Side-chain requirements of a minibinder against a T9SS type A sorting domain

A binding site made of β-strands and their connecting loops poses a mixed chemical problem: a partner has to cover exposed nonpolar side chains while satisfying the backbone groups and charges that lie among them. The site considered here belongs to a T9SS type A sorting domain-containing protein from Kaistella carnis, and the partner is a 77-residue minibinder. Every structure and outcome described below comes from computational prediction, and none has been measured.

The target sequence, which may be a single domain of the protein, is: MQITQSVLAVSDSQKSQVSVYPNPTSDFIKIQNVKELQNVRIFDMSGKIVNETSSSHIDVRNLSAGQYILNIYSGNEVISRKFIKK

The starting binder is: SEEERLARELPRVHKEKPTFMERFNAAEELLERNPQFRLIGIEPDKNGMPNVITRHKGYLVRFRYEDGRYRVRKRRQ

Here is the predicted structure of the unmutated complex.
Amino acid sequence: MQITQSVLAVSDSQKSQVSVYPNPTSDFIKIQNVKELQNVRIFDMSGKIVNETSSSHIDVRNLSAGQYILNIYSGNEVISRKFIKK
Amino acid sequence: SEEERLARELPRVHKEKPTFMERFNAAEELLERNPQFRLIGIEPDKNGMPNVITRHKGYLVRFRYEDGRYRVRKRRQ
């Protein structure tokens, strides 16, 4: 008889809880579950900054369709998320 | 060290002049194989070269691309 074992899933603490939505997006993105948001940078595929703000609600209507990286600066950490602009 | 080994593996993108997104994806793949390093983020410098930021054994470990290779910088958290 086998003892049933529970596997503790250890998720990344802040990284797994920070969400960026909607993704894909046409108009805006929101950042949720970030503590002490200091700054946000959006980079295109080449690493060029295409937006920089301290807001968790970001207008992206001026971005061309494509993939982007969102860097979220929170306390002593940088958290990166990918998103798709339609 | 293990950090230095990882630093040597970070340039494993099989394309001349890969984009920042390709470097981002390559770093994610490497760190999936090395779960003792938790990827926090990747930040381009002014030349589009990546700074790879991780957490390892209570340290914030930054891999900065300088002069053709990654250099390791550690800071206790």

In the starting model, the binder's second helix lays F20, M21 and F24 over a surface that includes target M45 and I69, while binder N25 and E28 meet target K82. On the binder's first strand, I42, E43 and P44 engage a region comprising target F43, G47, N71, Y73 and S80. Its second strand places I53 against target V78 and R55 against target E77. Each step mutates the baseline, meaning the best design so far, and all mutated positions are the binder's.

Step 1. With I to Y at position 40 and I to Y at position 53, predicted binding is improved. Binder I40 only grazes target V78, I79 and S80, whereas Y40 rests against target E77 and forms a main-chain hydrogen bond with target S80. Position 53 gives up its steady contact with target V78. Better pairing of the strands may explain the gain, although neither mutation is tested alone. Both enter the baseline.

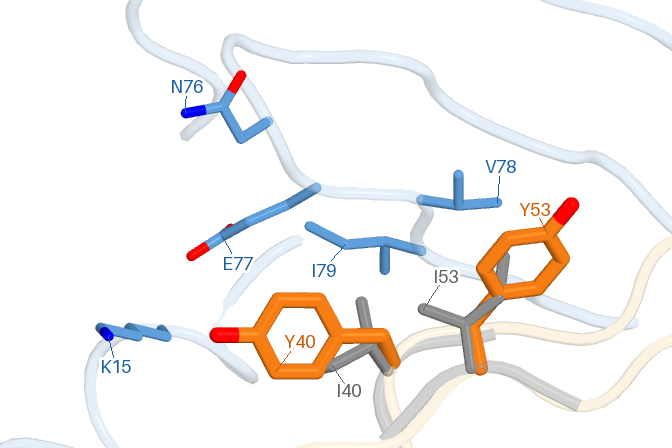
I to Y at positions 40 and 53, with old side chains in gray, new ones in orange, and target K15, N76, E77, V78 and I79 in blue. In every panel, a dashed line is a polar contact in that particular model; only those that persist from model to model count as bonds in the text.

Step 2. Combining Y to Q at position 40 with E to M at position 43 makes the design far less likely to bind, by the model. No reliable arrangement of the complex emerges. In the baseline, binder E43 forms a salt bridge with target R41 and a hydrogen bond with target Y73, which methionine is ill equipped to replace. Glutamine also removes the ring that lies against target E77. The baseline stands.

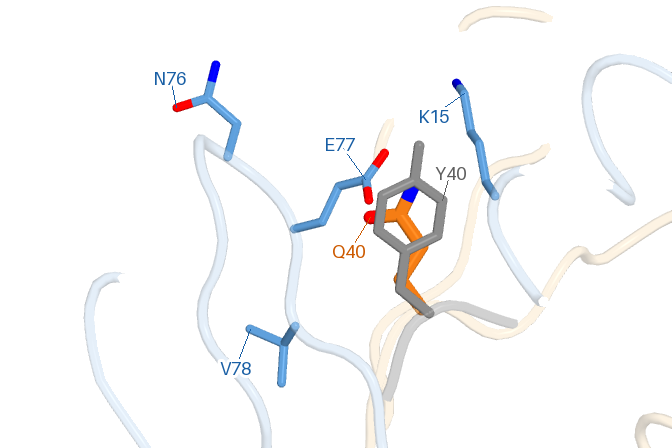
Y to Q at position 40, overlaid on the earlier design's pose beside target K15, N76, E77 and V78.

Step 3. The variant with H to L at position 14 and N to D at position 25 greatly outperforms the baseline in silico. Position 14, in the first helix, has no consistent target contact before or after. At position 25, a hydrogen bond to target K82 becomes a salt bridge, while binder E28 loses its own bridge to that lysine. Aspartate may be the better-placed countercharge, though leucine could contribute through the binder's fold. Both mutations are carried forward.

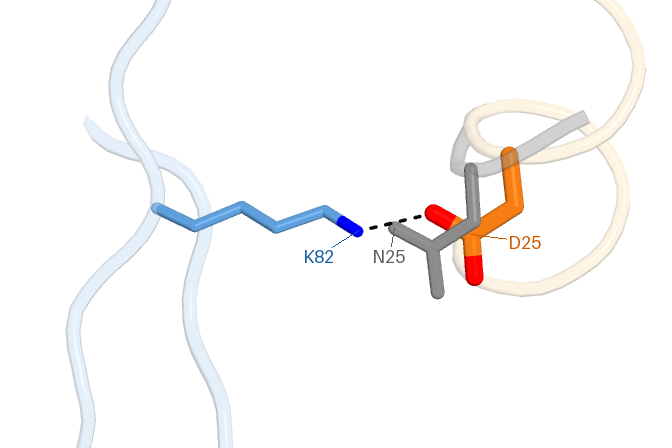
N to D at position 25, shown with target K82.

Step 4. After T to N at position 19 and M to V at position 21, predicted binding is essentially unchanged. Loop residue N19 lies more fully against target M45 than threonine does, and binder F20 gains contact with target F43. The shorter V21 still touches target M45 and Q67, but loses target Y68 and I69 and the main-chain hydrogen bond to target M45. Gains and losses may cancel, and the pair is not adopted.

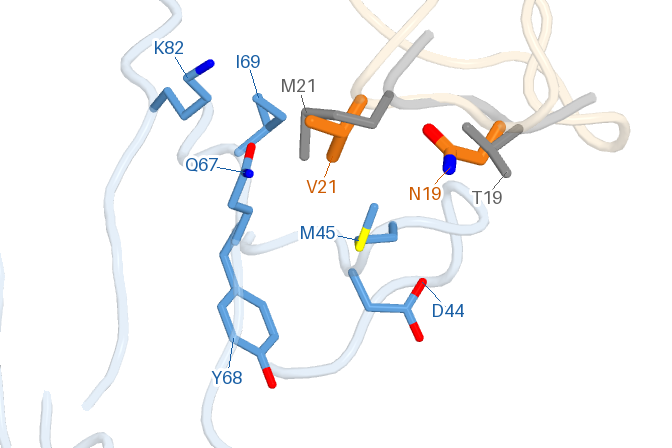
M to V at position 21 and T to N at position 19, near target M45, Q67, Y68 and I69.

Step 5. F to N at position 20, together with R to N at position 55, is predicted to be very harmful. The variant cannot be placed on the target with confidence, so only the old contacts offer clues. Binder F20 covers target S46, G47 and I69, and binder R55 pairs with target E77. A small neutral amide supplies neither the nonpolar surface nor the positive charge, and either loss could matter. Neither mutation is kept.

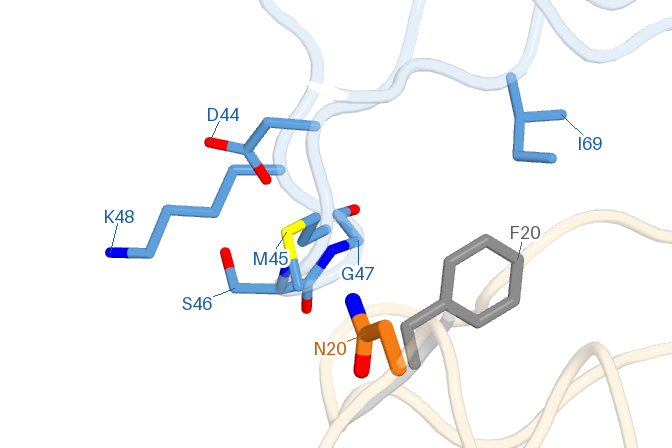
F to N at position 20, superimposed on the earlier design's pose near target M45, S46, G47 and I69.

Step 6. With F to K at position 20 and E to D at position 43, the modelled interaction gets much weaker. The binding geometry is again unresolved. Lysine would bring a charge to the patch around target I69, while aspartate, one methylene shorter than glutamate, may not reach target R41. The baseline is retained.

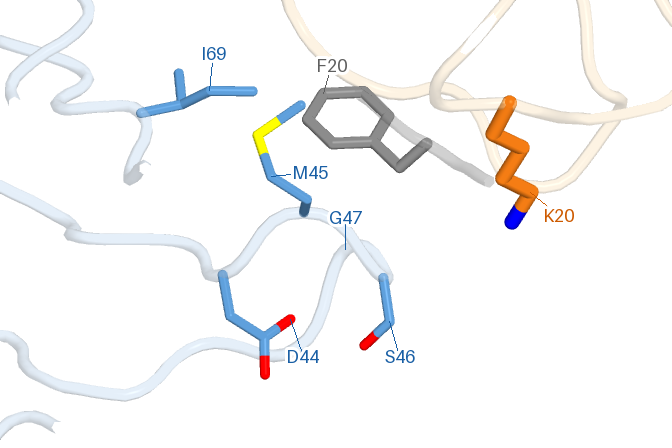
F to K at position 20, with target D44, M45, S46, G47 and I69.

Step 7. A design carrying E to Q at position 28 and P to W at position 44 underperforms in silico. Position 28 only brushes target K82 in either form. Binder P44 fits against target F43 and G47, but tryptophan finds no lasting contact. Although binder R55 adds packing against target E77, binder F20 and M21 lose their main-chain hydrogen bonds to target M45, and M21 leaves target Y68. The bulky indole may disturb how the binder sits on this loop. The pair is dropped.

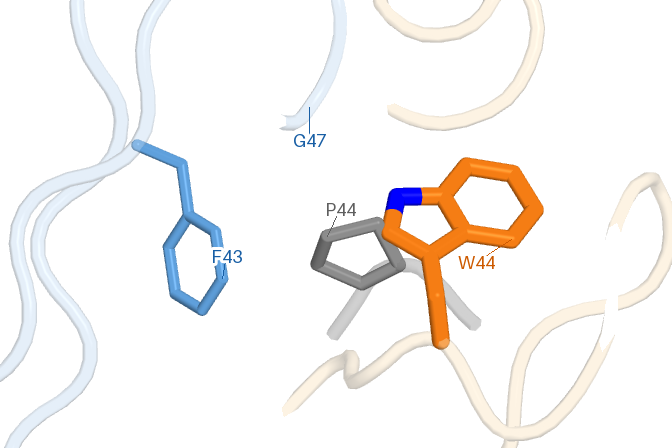
P to W at position 44, beside target F43 and G47.

Step 8. Introducing I to S at position 42 and E to N at position 43 sharply reduces predicted binding. The model settles on no dependable complex. Binder I42 bonds to target N71 and S80 through its backbone, which serine could also do, but the branched isoleucine may better maintain the strand's shape. Asparagine lacks the charge that binder E43 offers target R41. The baseline stays as it is.

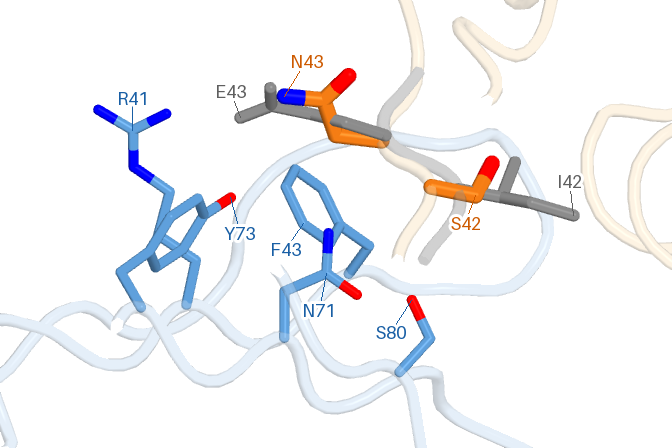
I to S at position 42 and E to N at position 43, overlaid on the earlier design's pose with target R41, N71, Y73 and S80.

Step 9. The mutations P to I at position 35 and P to G at position 44 leave the binder much less likely to bind, by the model. Its placement becomes uncertain. Binder P35 sits in a loop without regular target contact, whereas glycine at position 44 removes the ring that meets target F43 and G47. Replacing the prolines could also loosen the backbone, so packing and conformation may each contribute. Both changes are discarded.

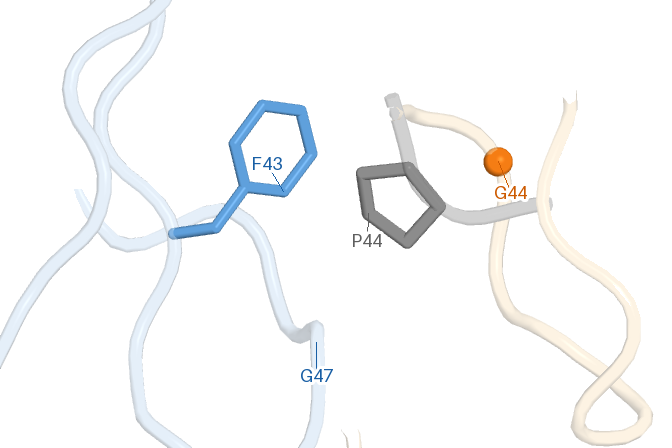
P to G at position 44, with target F43 and G47.

Step 10. For E to D at position 43 with Y to R at position 53, predicted binding is greatly reduced. Binder D43 hydrogen-bonds to target N71 and no longer engages target R41 or Y73, suggesting that charge without reach is insufficient. Binder Y53 leans on target V78 in the current baseline, and arginine preserves that contact, so any cost at position 53 is not evident from the contacts. The variant is set aside.

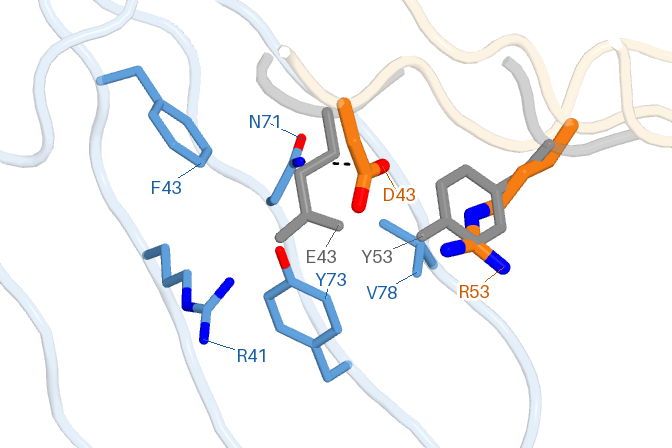
E to D at position 43 and Y to R at position 53, among target R41, N71, Y73 and V78.

Step 11. Pairing F to N at position 24 with I to R at position 42 is predicted to be strongly harmful. No trustworthy bound structure results. Binder F24 spans target I69, S80 and K82, a surface that asparagine is probably too small and polar to cover. Arginine at position 42 would add a long, charged side chain to the same neighbourhood. The baseline is unaltered.

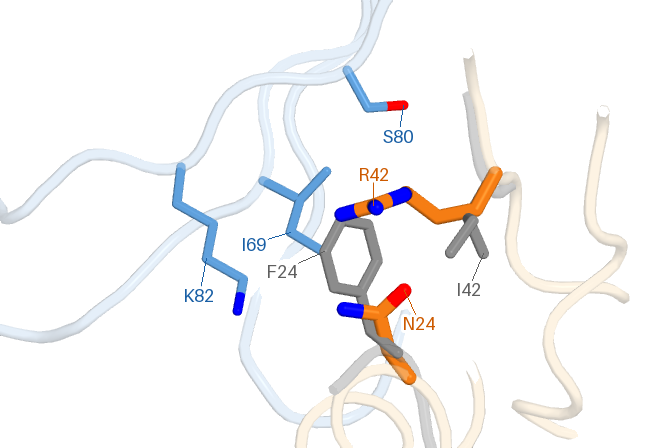
F to N at position 24 and I to R at position 42, near target I69, S80 and K82.

Step 12. With F to Y at position 20 and E to D at position 43, the modelled interaction gets weaker. Tyrosine reproduces the contacts of phenylalanine. Binder D43 keeps a hydrogen bond to target Y73 but loses the packing there and the salt bridge to target R41, and binder Y40 loses its main-chain bond to target S80. This variant differs from that of step 6 only at position 20, so its milder decline suggests that an aromatic ring suits the position better than lysine. It is not retained.

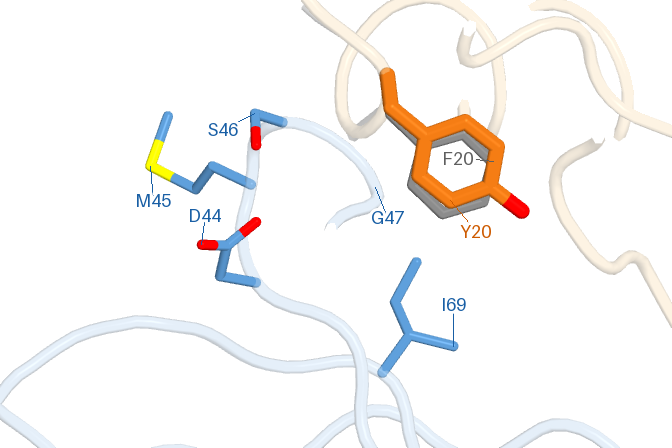
F to Y at position 20, alongside target D44, M45, S46, G47 and I69.

Step 13. The combination of T to N at position 19 and F to Y at position 24 is predicted to be helpful. Binder N19 again settles against target M45, and Y24 preserves the ring's contacts with target I69, S80 and K82. The hydroxyl may suit this partly polar surface, though no new hydrogen bond appears. Because N19 also has a partner mutation in step 4, the credit cannot be assigned. Both join the baseline.

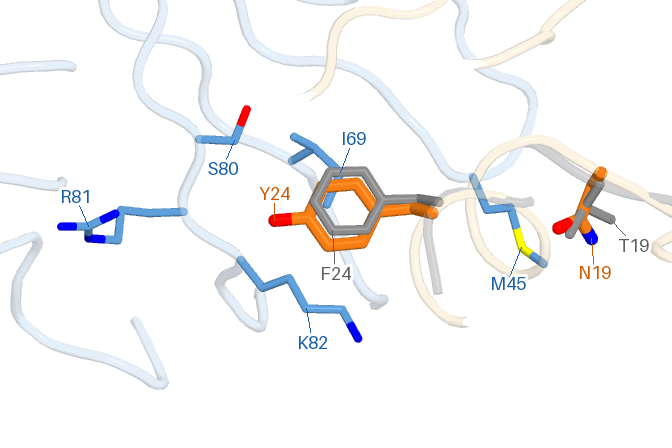
F to Y at position 24 and T to N at position 19, with target M45, I69, S80 and K82.

Step 14. Carrying I to T at position 42 and E to K at position 43, the design underperforms by a wide margin in silico. It has no well-defined position on the target. Threonine keeps the branching of isoleucine but is smaller and more polar, while lysine reverses the charge facing target R41 and plausibly repels it. Neither change is carried forward.

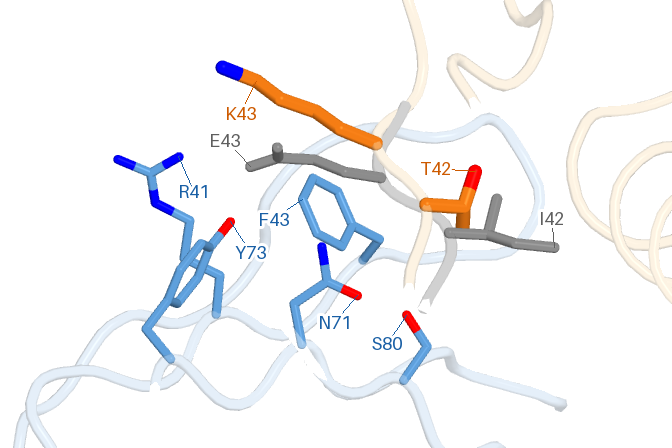
I to T at position 42 and E to K at position 43, near target R41, N71, Y73 and S80.

Step 15. After E to M at position 43 and R to Q at position 55, predicted binding is severely reduced. The model offers no reliable contacts for the new residues. Both are fairly long but neutral, so the salt bridges to target R41 and E77 cannot form, which is a likely cause of the decline. The baseline holds.

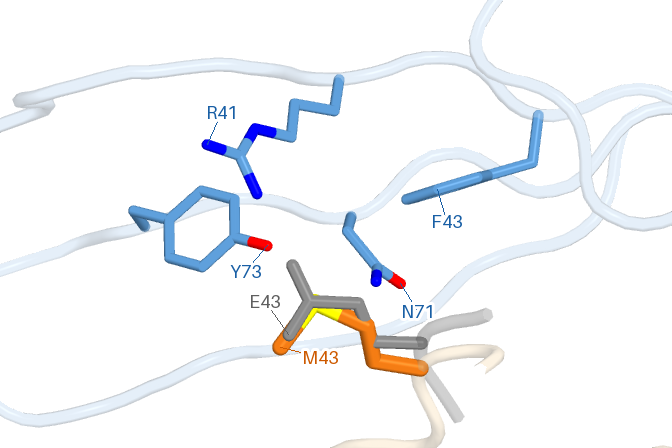
E to M at position 43, with target R41, F43, N71 and Y73.

Step 16. P to I at position 44 and R to N at position 55 together make binding far less likely, by the model. The bound arrangement is left in doubt. Isoleucine is nonpolar but may not reproduce the compact fit of proline against target F43 and G47, and asparagine gives up the charge pairing with target E77. Both are left behind.

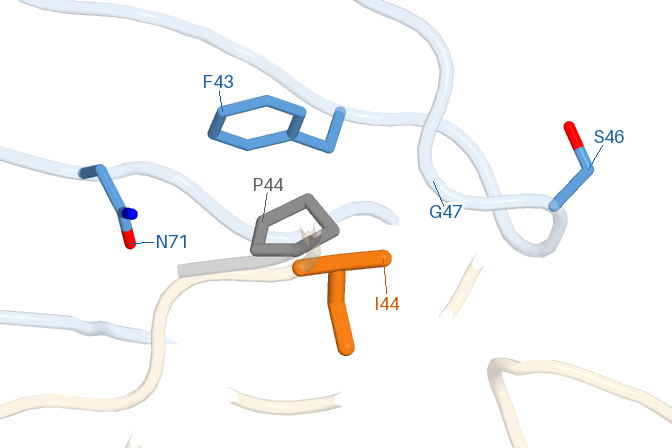
P to I at position 44, superimposed on the earlier design's pose beside target F43, S46, G47 and N71.

Step 17. With Y to L at position 24 and I to Y at position 42, the modelled interaction gets far weaker. Binder L24 only skims target I69 and K82, while Y42 keeps its backbone bonds and now presses on target I69 and S80. Binder E28 regains its salt bridge to target K82, but binder Y40 loses its contact with target E77 and its main-chain bond to target S80. A ring supplied from the strand apparently cannot replace one supplied from the helix. The baseline remains.

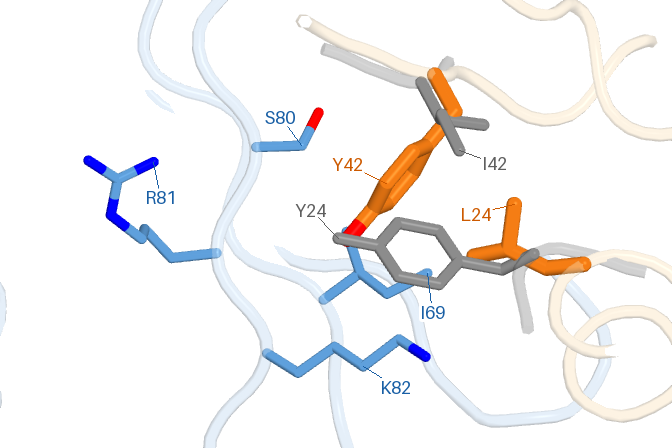
Y to L at position 24 and I to Y at position 42, with target I69, S80, R81 and K82.

Step 18. The variant with L to P at position 39 and L to I at position 60 outperforms the baseline in silico. Neither leucine has a persistent target contact, but P39 meets target E77 and I79, and I60, on the third strand, meets target N76. Binder E43 shifts its packing from target Y73 to target F43, binder R55 lies closer along target E77, and binder Y40 releases target E77 and V78. Broader coverage of this target strand may account for the joint gain. Both mutations are kept.

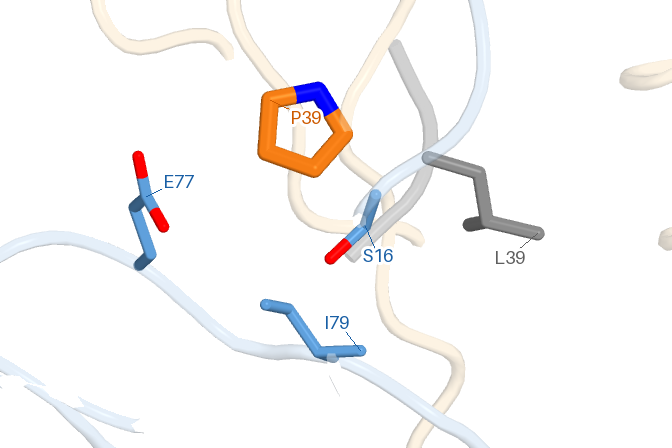
L to P at position 39, with the old binder overlaid on the new pose near target S16, E77 and I79.

The design from step 18 is the best overall. It combines the mutations of steps 1, 3, 13 and 18, and its predicted binding is greatly improved over the start, with a confidently modelled interface.

Its sequence is: SEEERLARELPRVLKEKPNFMERYDAAEELLERNPQFRPYGIEPDKNGMPNVYTRHKGYIVRFRYEDGRYRVRKRRQ

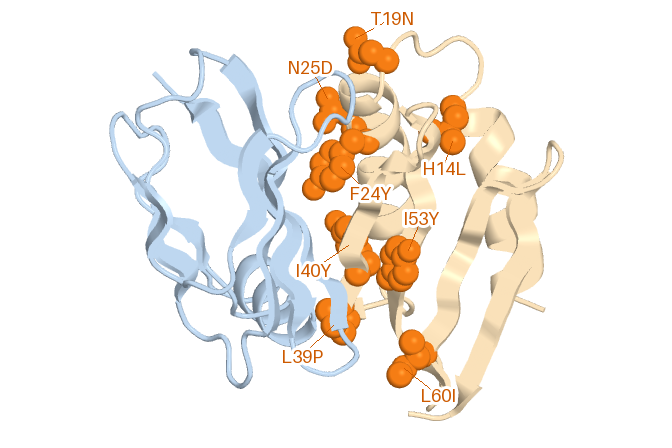
The whole final complex, with the target in pale blue, the binder in pale orange and side chains that differ from the start as orange spheres.

The predictions favor a binder that covers this target's nonpolar surface with a helix and bonds to its backbone with a strand. On the helix, they favor aromatic rings at positions 20 and 24 around target I69, accompanied by M21 against target M45 and an aspartate at position 25 facing target K82. On the strand, binder Y40, G41 and I42 supply backbone hydrogen bonds to the region of target N71, V78 and S80, flanked by compact prolines at positions 39 and 44. Binder Y53 and I60 extend the packing to target V78 and N76. Complementary charges complete the modelled interface, with binder E43 opposite target R41, binder R55 opposite target E77 and binder E32 opposite target K15.

The predictions disfavor removing the ring at position 20 or 24, shortening, neutralizing or reversing the acid at position 43, neutralizing position 55, and replacing binder I42 or P44 with any of the alternatives tried. Because the mutations come in pairs, these preferences are inferences, best supported where a pattern recurs with different partners, as it does for glutamate at position 43.